# Fitting a minibinder around a methionine of a phage tail protein

A methionine in a loop of the target, a bacterial phage tail protein, lies at the centre of this binding site. Its flexible, nonpolar side chain is flanked by backbone groups available for hydrogen bonding, a valine, an arginine and a neighbouring helix. The binder is a helical protein of 77 residues.

Target sequence: MPKNYLTKEQILAADDSAFEDVSVPEWGGTVRVRRLSAAEKDAFEASLTIIHQQGGTVVQKPNMVNVRAKLAVRCIVDENGERIFEENEIADLGRKSGAALDRVVAAAKRLNRMSEADLQEMVQGLKNDQPAASPTA

Starting binder sequence: SERFKGMSKEEVVKELKKEFEKKQGKKISPKLEEFFKEIENLNDEEFYDFVEDFLEQLEQGGIYEDELEQLFKFYLN

Modelled complex:
Amino acid sequence: MPKNYLTKEQILAADDSAFEDVSVPEWGGTVRVRRLSAAEKDAFEASLTIIHQQGGTVVQKPNMVNVRAKLAVRCIVDENGERIFEENEIADLGRKSGAALDRVVAAAKRLNRMSEADLQEMVQGLKNDQPAASPTA
Amino acid sequence: SERFKGMSKEEVVKELKKEFEKKQGKKISPKLEEFFKEIENLNDEEFYDFVEDFLEQLEQGGIYEDELEQLFKFYLN
């Protein structure tokens, strides 16, 4: 019996994008939220890590600053599916209402199937992936 | 840090709670109180690493109870 597996061409041609339009009354309108690509999700996860030197060793620690804004910056798009925020605007978005931003983030988490367990696993993994001793000068 | 010299870990934690409540404008939840109690049991090196990290990230902003829970769990595990 032949197997019905996807070819490379079928995988690359498939449209696996998705979005959700989110009402944000605090901002007076609607925001379009898009599912992240794998690369964008990896970039988001990388943004939650600090490289820190401590007693001559290099360690990875969680960076929990502006997590909501870090996700939102990558997910908010215009009607054409193009991002409308850049990464250098994370702090600007982070100064907006937490409740308003949570509406956007909830949609982003649904579209990307993100859970608290996934975040906790990533954070705990930083202890297991600690780099070797710091390089000398 | 010189800021906490001569203070017990309990006294340091009290200061951390004050800083959090000042930044957030609200009282610490019972769940977060439990995490602060557990952090007092870290050895000195881990405890003061947490304290420095906590204050630094709190100052940068956009960090709330959910994010702090992840930070606590990192140090407690």

At the start, binder I63, E67 and Q70 surround that methionine, target M64. Binder Q57, on helix 3, hydrogen-bonds to the target's backbone, while binder F74, on helix 4, lies between target P62 and V123.

All structures and binding outcomes here are computational estimates, and none has been measured. Each variant is compared with its parent, the best design up to that point.

## Helix 4 and the loop leading into it

The first variant carries G62D and Q70I, which improve predicted affinity for the target. In the binder's loop, D62 keeps glycine's backbone hydrogen bond with target N66 and adds another. On helix 4, I70 keeps glutamine's contacts with target M64 and Q120 and trades L119 for V123. A nonpolar side chain plausibly suits this largely hydrophobic patch, although either mutation could supply the gain. Both are carried forward.

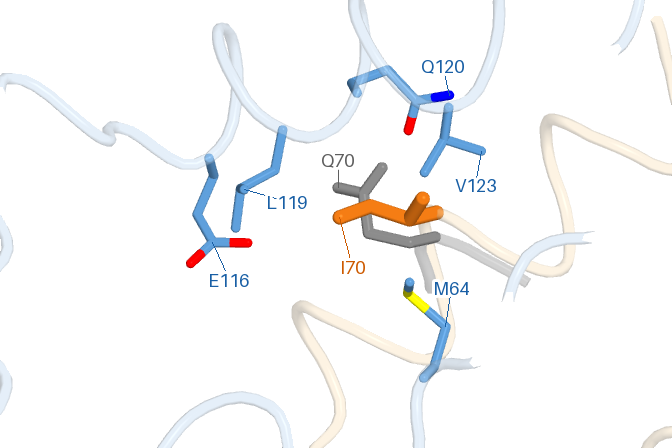
Q70I beside target M64, L119, Q120 and V123, with the old side chain gray, the new one orange and target residues blue. The close-ups each come from a single predicted structure, whose polar contacts are dashed; the text goes by what most predictions agree on, which may be fewer bonds.

With D62E, E67S and F74Y, the modelled complex seems more tightly bound. Binder E62 preserves the bonds to target N66. The small S67 still touches target M64 but gives up glutamate's contact with V67 and salt bridge to R68. Binder L71 now reaches that methionine as I63 draws back. Y74 stays against target P62, V123 and K127, loses K61 and L126, and hydrogen-bonds to Q130, as its added hydroxyl allows. The contributions cannot be separated, and all three mutations enter the parent.

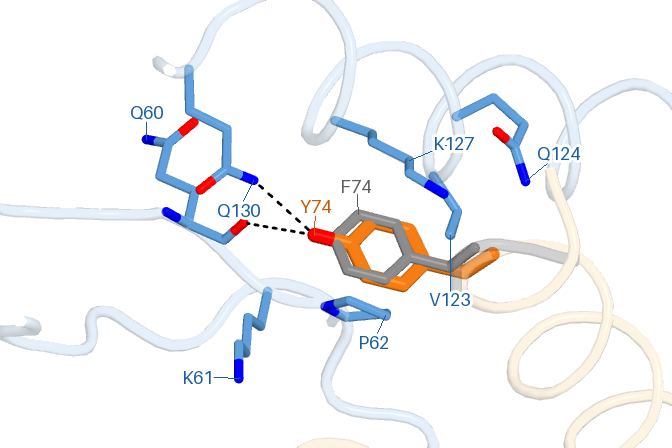
F74Y among target K61, P62, V123, K127 and Q130.

For D49Q with S67I, predicted binding goes down sharply. On helix 3, D49 only grazes target Q54 and K61, and Q49 has no lasting contact. I67 keeps target M64 and adds V67, which looks like a good hydrophobic match. The contacts do not explain the loss, and the parent stays.

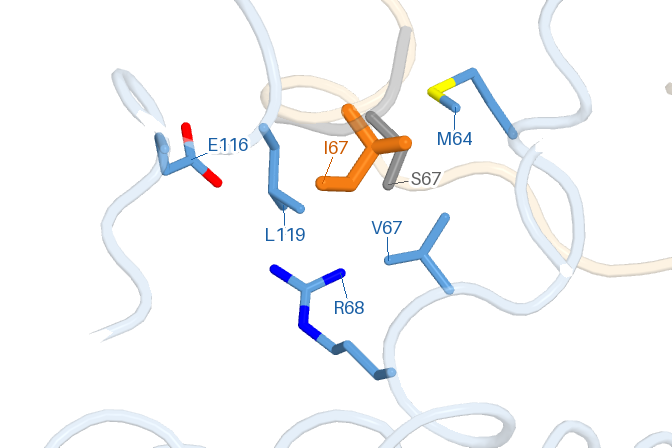
S67I near target M64, V67, R68 and L119.

## The connecting loop and the two ends of helix 4

The binder next receives E45A, G61A and I63R, and the computed outcome is a steep decline. No reliable bound arrangement emerges, so only the parent's contacts offer clues. There, E45 has no steady partner, G61 skims target V65 and N66, and I63 skims M64 and V65. Alanine may restrict a turn that needs glycine's flexibility, or arginine may bring charge too near nonpolar side chains. None is kept.

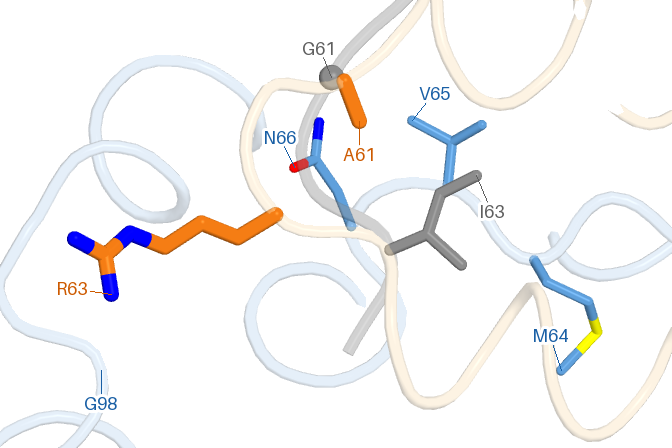
I63R and G61A, laid onto the parent's pose, near target M64, V65 and N66.

The predicted effect of D66N and Y75R, judged against the parent, is a large reduction in binding. The parent's D66 forms salt bridges with target R68 and K109, while its Y75 lightly touches target K61 and K127. This variant also cannot be placed with confidence. Removing an acid and adding a base, both near positive target residues, may spoil the charge match.

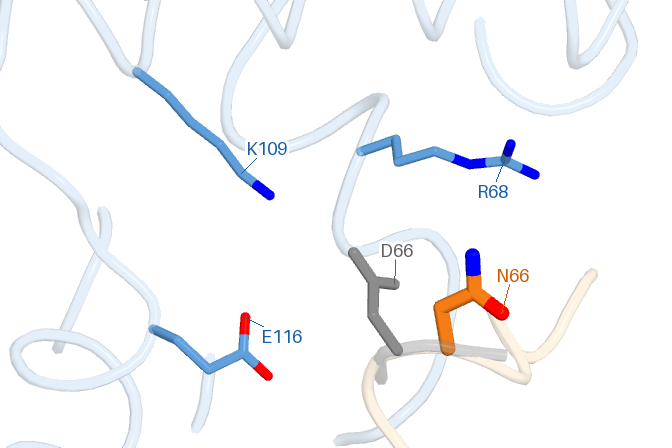
D66N with target R68, K109 and E116.

Under D49N, E62K and D66A, expected affinity drops steeply. Binder position 49 remains marginal. K62 retains the backbone-to-backbone bond with target N66 but loses the additional one, and A66 cannot form salt bridges with target R68 and K109. Binder L71 also leaves target M64, while binder D53 and Y74 pick up target K61. Stripping three acids from a binder that faces several basic residues is a plausible cause, and the parent stands.

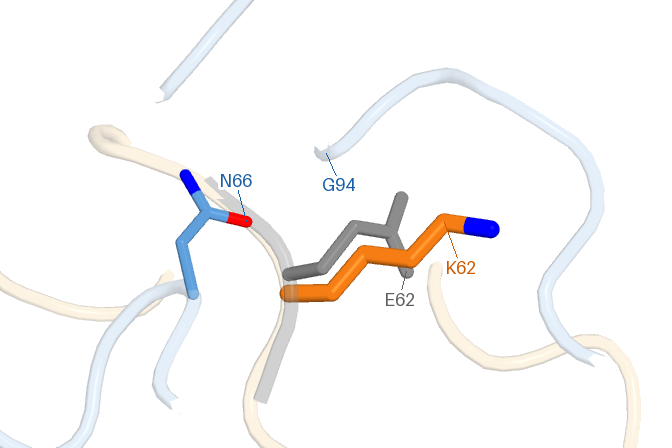
E62K beside target N66 and G94.

Together, I63T and N77K greatly weaken predicted affinity. Both positions make only glancing contact in the parent, I63 with target M64 and V65, and the terminal N77 with target Q124 and K127. Threonine offers less nonpolar surface, and lysine might repel target K127, but without a trustworthy model of this complex both ideas remain guesses.

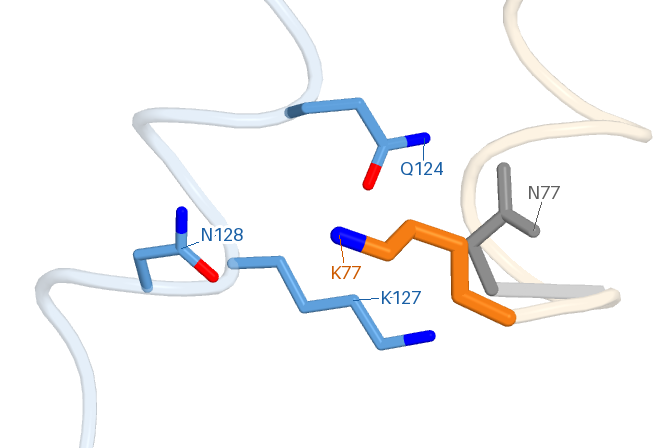
N77K, laid onto the parent's pose, near target Q124, K127 and N128.

## The contact faces of helices 3 and 4

With D53F and D66N, the complex is predicted to be more loosely bound. Binder F53 rests against target I50, K61 and P62, where aspartate hardly reaches. N66 in the binder loses both salt bridges, although E62 takes up one with target R68. Binder Q57 gains a hydrogen bond to target N63 but loses one to P62, and binder E62 and L71 loosen their hold on target N66 and M64, respectively. The added aromatic packing apparently does not cover these losses.

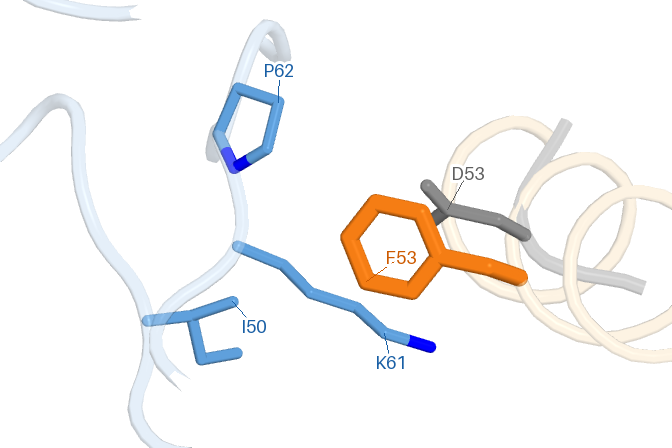
D53F against target I50, K61 and P62.

For Q57F with E69L, computed binding falls a long way. Binder Q57 hydrogen-bonds to the backbone of target P62 and M64. F57 touches target I50, N63 and V65, but its ring cannot replace those bonds. L69 removes a like-charge encounter with target E116 and makes no steady contact itself. Leaving the target's backbone without its polar partner is the likelier cost, despite a new salt bridge from binder D53 to target K61.

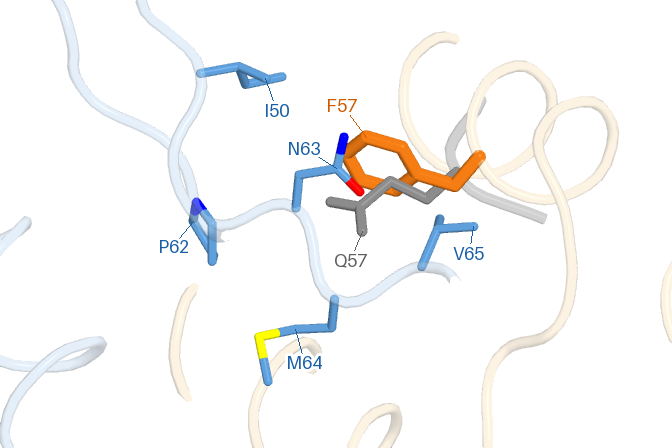
Q57F among target I50, P62, N63, M64 and V65.

Another variant introduces D53L, I70L and N77S, and the predicted outcome is little change. L53 meets target K61, S77 hydrogen-bonds to target Q124, and L70 covers much the same patch as isoleucine: target M64, L119, Q120 and V123. Position 70 seems to tolerate either aliphatic shape. The extra contacts bring no clear net gain, so the parent is retained.

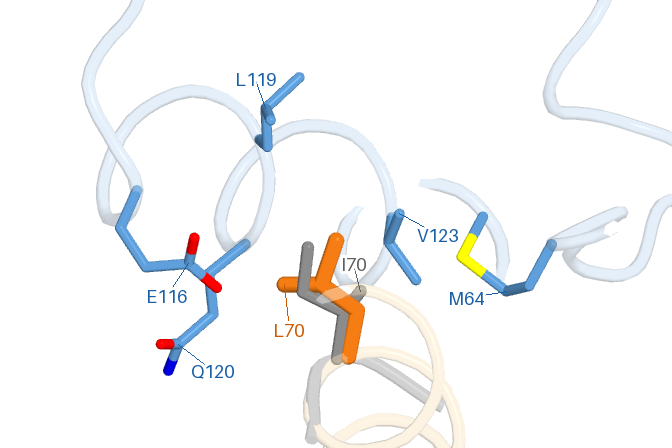
I70L facing target M64, L119, Q120 and V123.

The modelled effect of Q57V and I70M is a large reduction in binding. No dependable placement is found for this binder. Valine, like phenylalanine, cannot make glutamine's side-chain hydrogen bonds to the target backbone, which fits the earlier loss at position 57. Flexible methionine might also fill the patch beside target M64 less snugly than isoleucine.

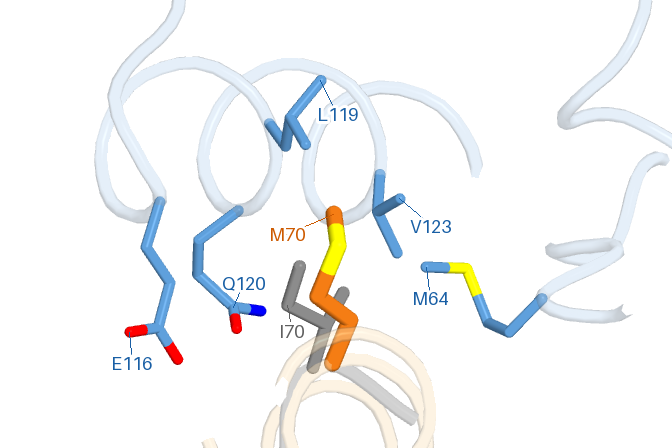
I70M, laid onto the parent's pose, near target M64, L119, Q120 and V123.

Under Q60E and D66N, predicted affinity goes down. Binder position 60 touches target V65 with either side chain. Asparagine at binder position 66 again forfeits the salt bridges to target R68 and K109, and binder E62 loses a hydrogen bond to target N66. Since asparagine is close to aspartate in size, the recurring decline points to charge, though D66N is never tested alone.

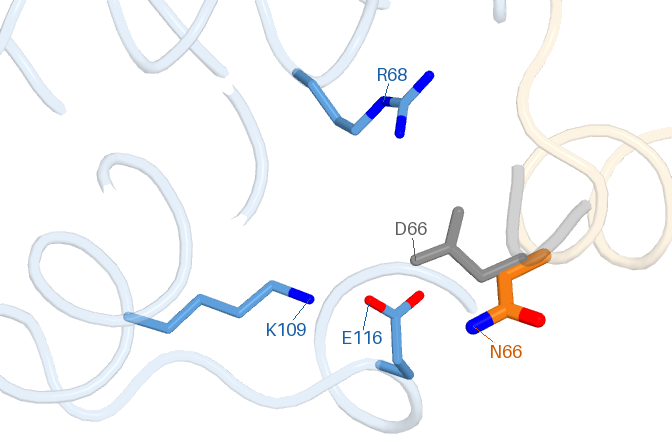
D66N near target R68, K109 and E116.

## Around the target's methionine loop

The pair E62F and I63M weakens computed affinity. Binder F62 keeps the hydrogen bonds with target N66, and M63 sits more fully on target M64 and V65 than isoleucine does. These contacts do not account for the decline. One possibility is the loss of an acid near target R68, and neither mutation is kept.

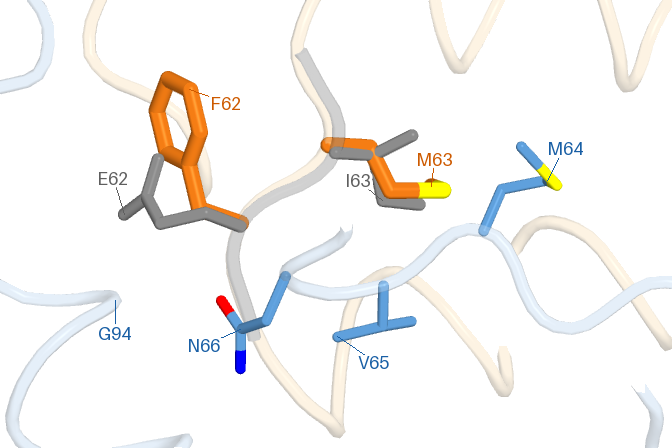
E62F and I63M beside target M64, V65 and N66.

With I70Q and Y74L, the predicted complex seems far more loosely bound. Its geometry is too uncertain to read. In the parent, I70 covers target M64, L119 and V123, and Y74 spans target P62, V123 and K127. Restoring polar glutamine while removing the aromatic ring probably undermines this continuous stretch of packing.

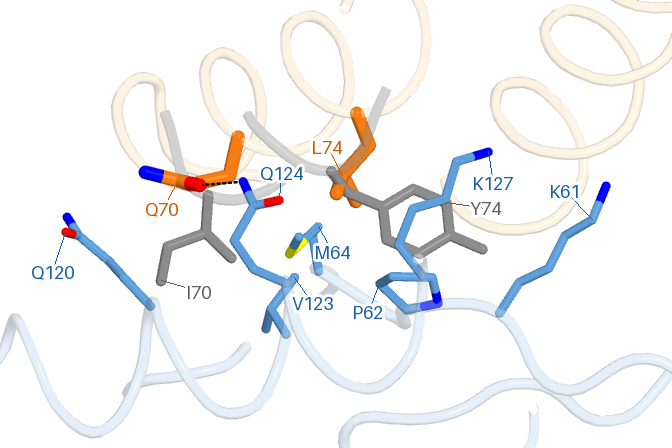
Y74L and I70Q with target P62, M64, Q120, V123 and K127.

For E45I, E56G and E62D, expected binding stays about where it is. Binder position 45 remains out of contact, and G56 loses only a faint touch on target H52. D62 keeps the bonds to target N66 and gains a salt bridge to target R68 as binder D66 loses its own, so one acid may stand in for the other. Binder L71 slips off target M64. The parent is unchanged.

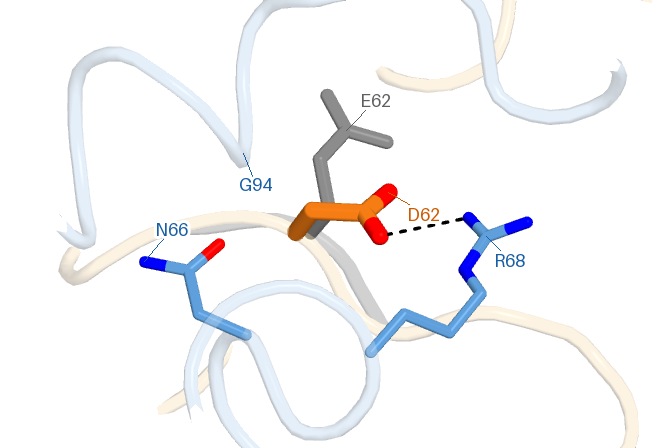
E62D near target N66, R68 and G94.

The binder's loop receives I63F and Y64T, and the predicted outcome is an improvement. F63 lies against target M64 and V65, which isoleucine only brushes, and the smaller T64 maintains tyrosine's contact with target R68. Binder S67 gains a hydrogen bond to the backbone of target M64, and binder K73 gains one to target Q120. Binder Q60 leaves target V65, and binder D66 loses its salt bridge to target R68. The loop may seat better with its ring at position 63, but neither mutation is tested separately. Both are carried forward.

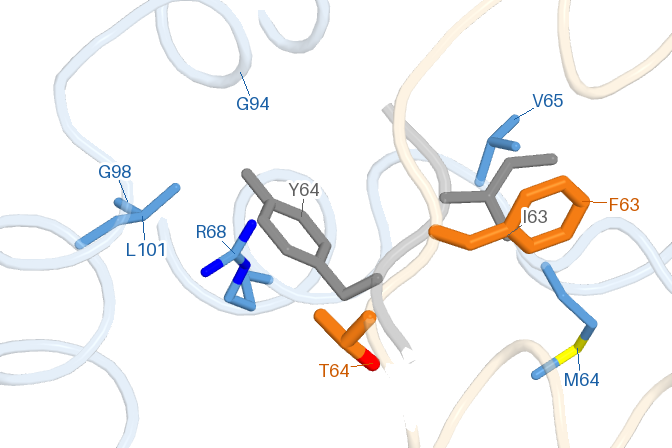
Y64T and I63F beside target M64, V65, R68 and L101.

## The interface as a whole

The best design combines G62E, I63F, Y64T, E67S, Q70I and F74Y. It is predicted to bind far better than the starting binder, with a confidently modelled interface.

Final binder sequence: SERFKGMSKEEVVKELKKEFEKKQGKKISPKLEEFFKEIENLNDEEFYDFVEDFLEQLEQGEFTEDSLEILFKYYLN

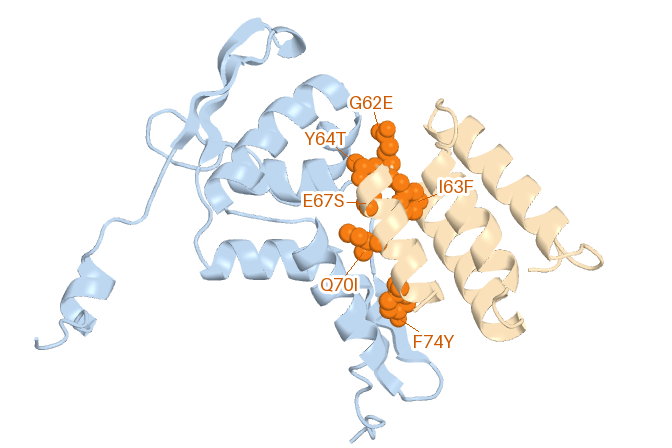
The whole final complex, with the target pale blue, the binder pale orange and side chains that differ from the start as orange spheres.

Because the mutations come in groups, the preferences at single positions are inferences. The predictions favor a mostly nonpolar enclosure for target M64, built from binder F63, L71 and an isoleucine or leucine at 70, with a small serine at 67 bonding to the methionine's backbone. An aromatic ring at binder position 74 extends the packing to target P62, V123 and K127.

Around that core, they favor glutamine at binder position 57 to hydrogen-bond with the target backbone, a loop backbone that pairs with target N66, and acids at binder positions 62 and 66 near target R68. They disfavor variants that neutralize binder D66, replace Q57 with a nonpolar residue, put a polar or charged side chain at 63, or add positive charge near the target's lysines and arginine. Extra hydrophobic contact is not enough by itself: the best predicted binder covers the methionine while keeping the hydrogen bonds around it.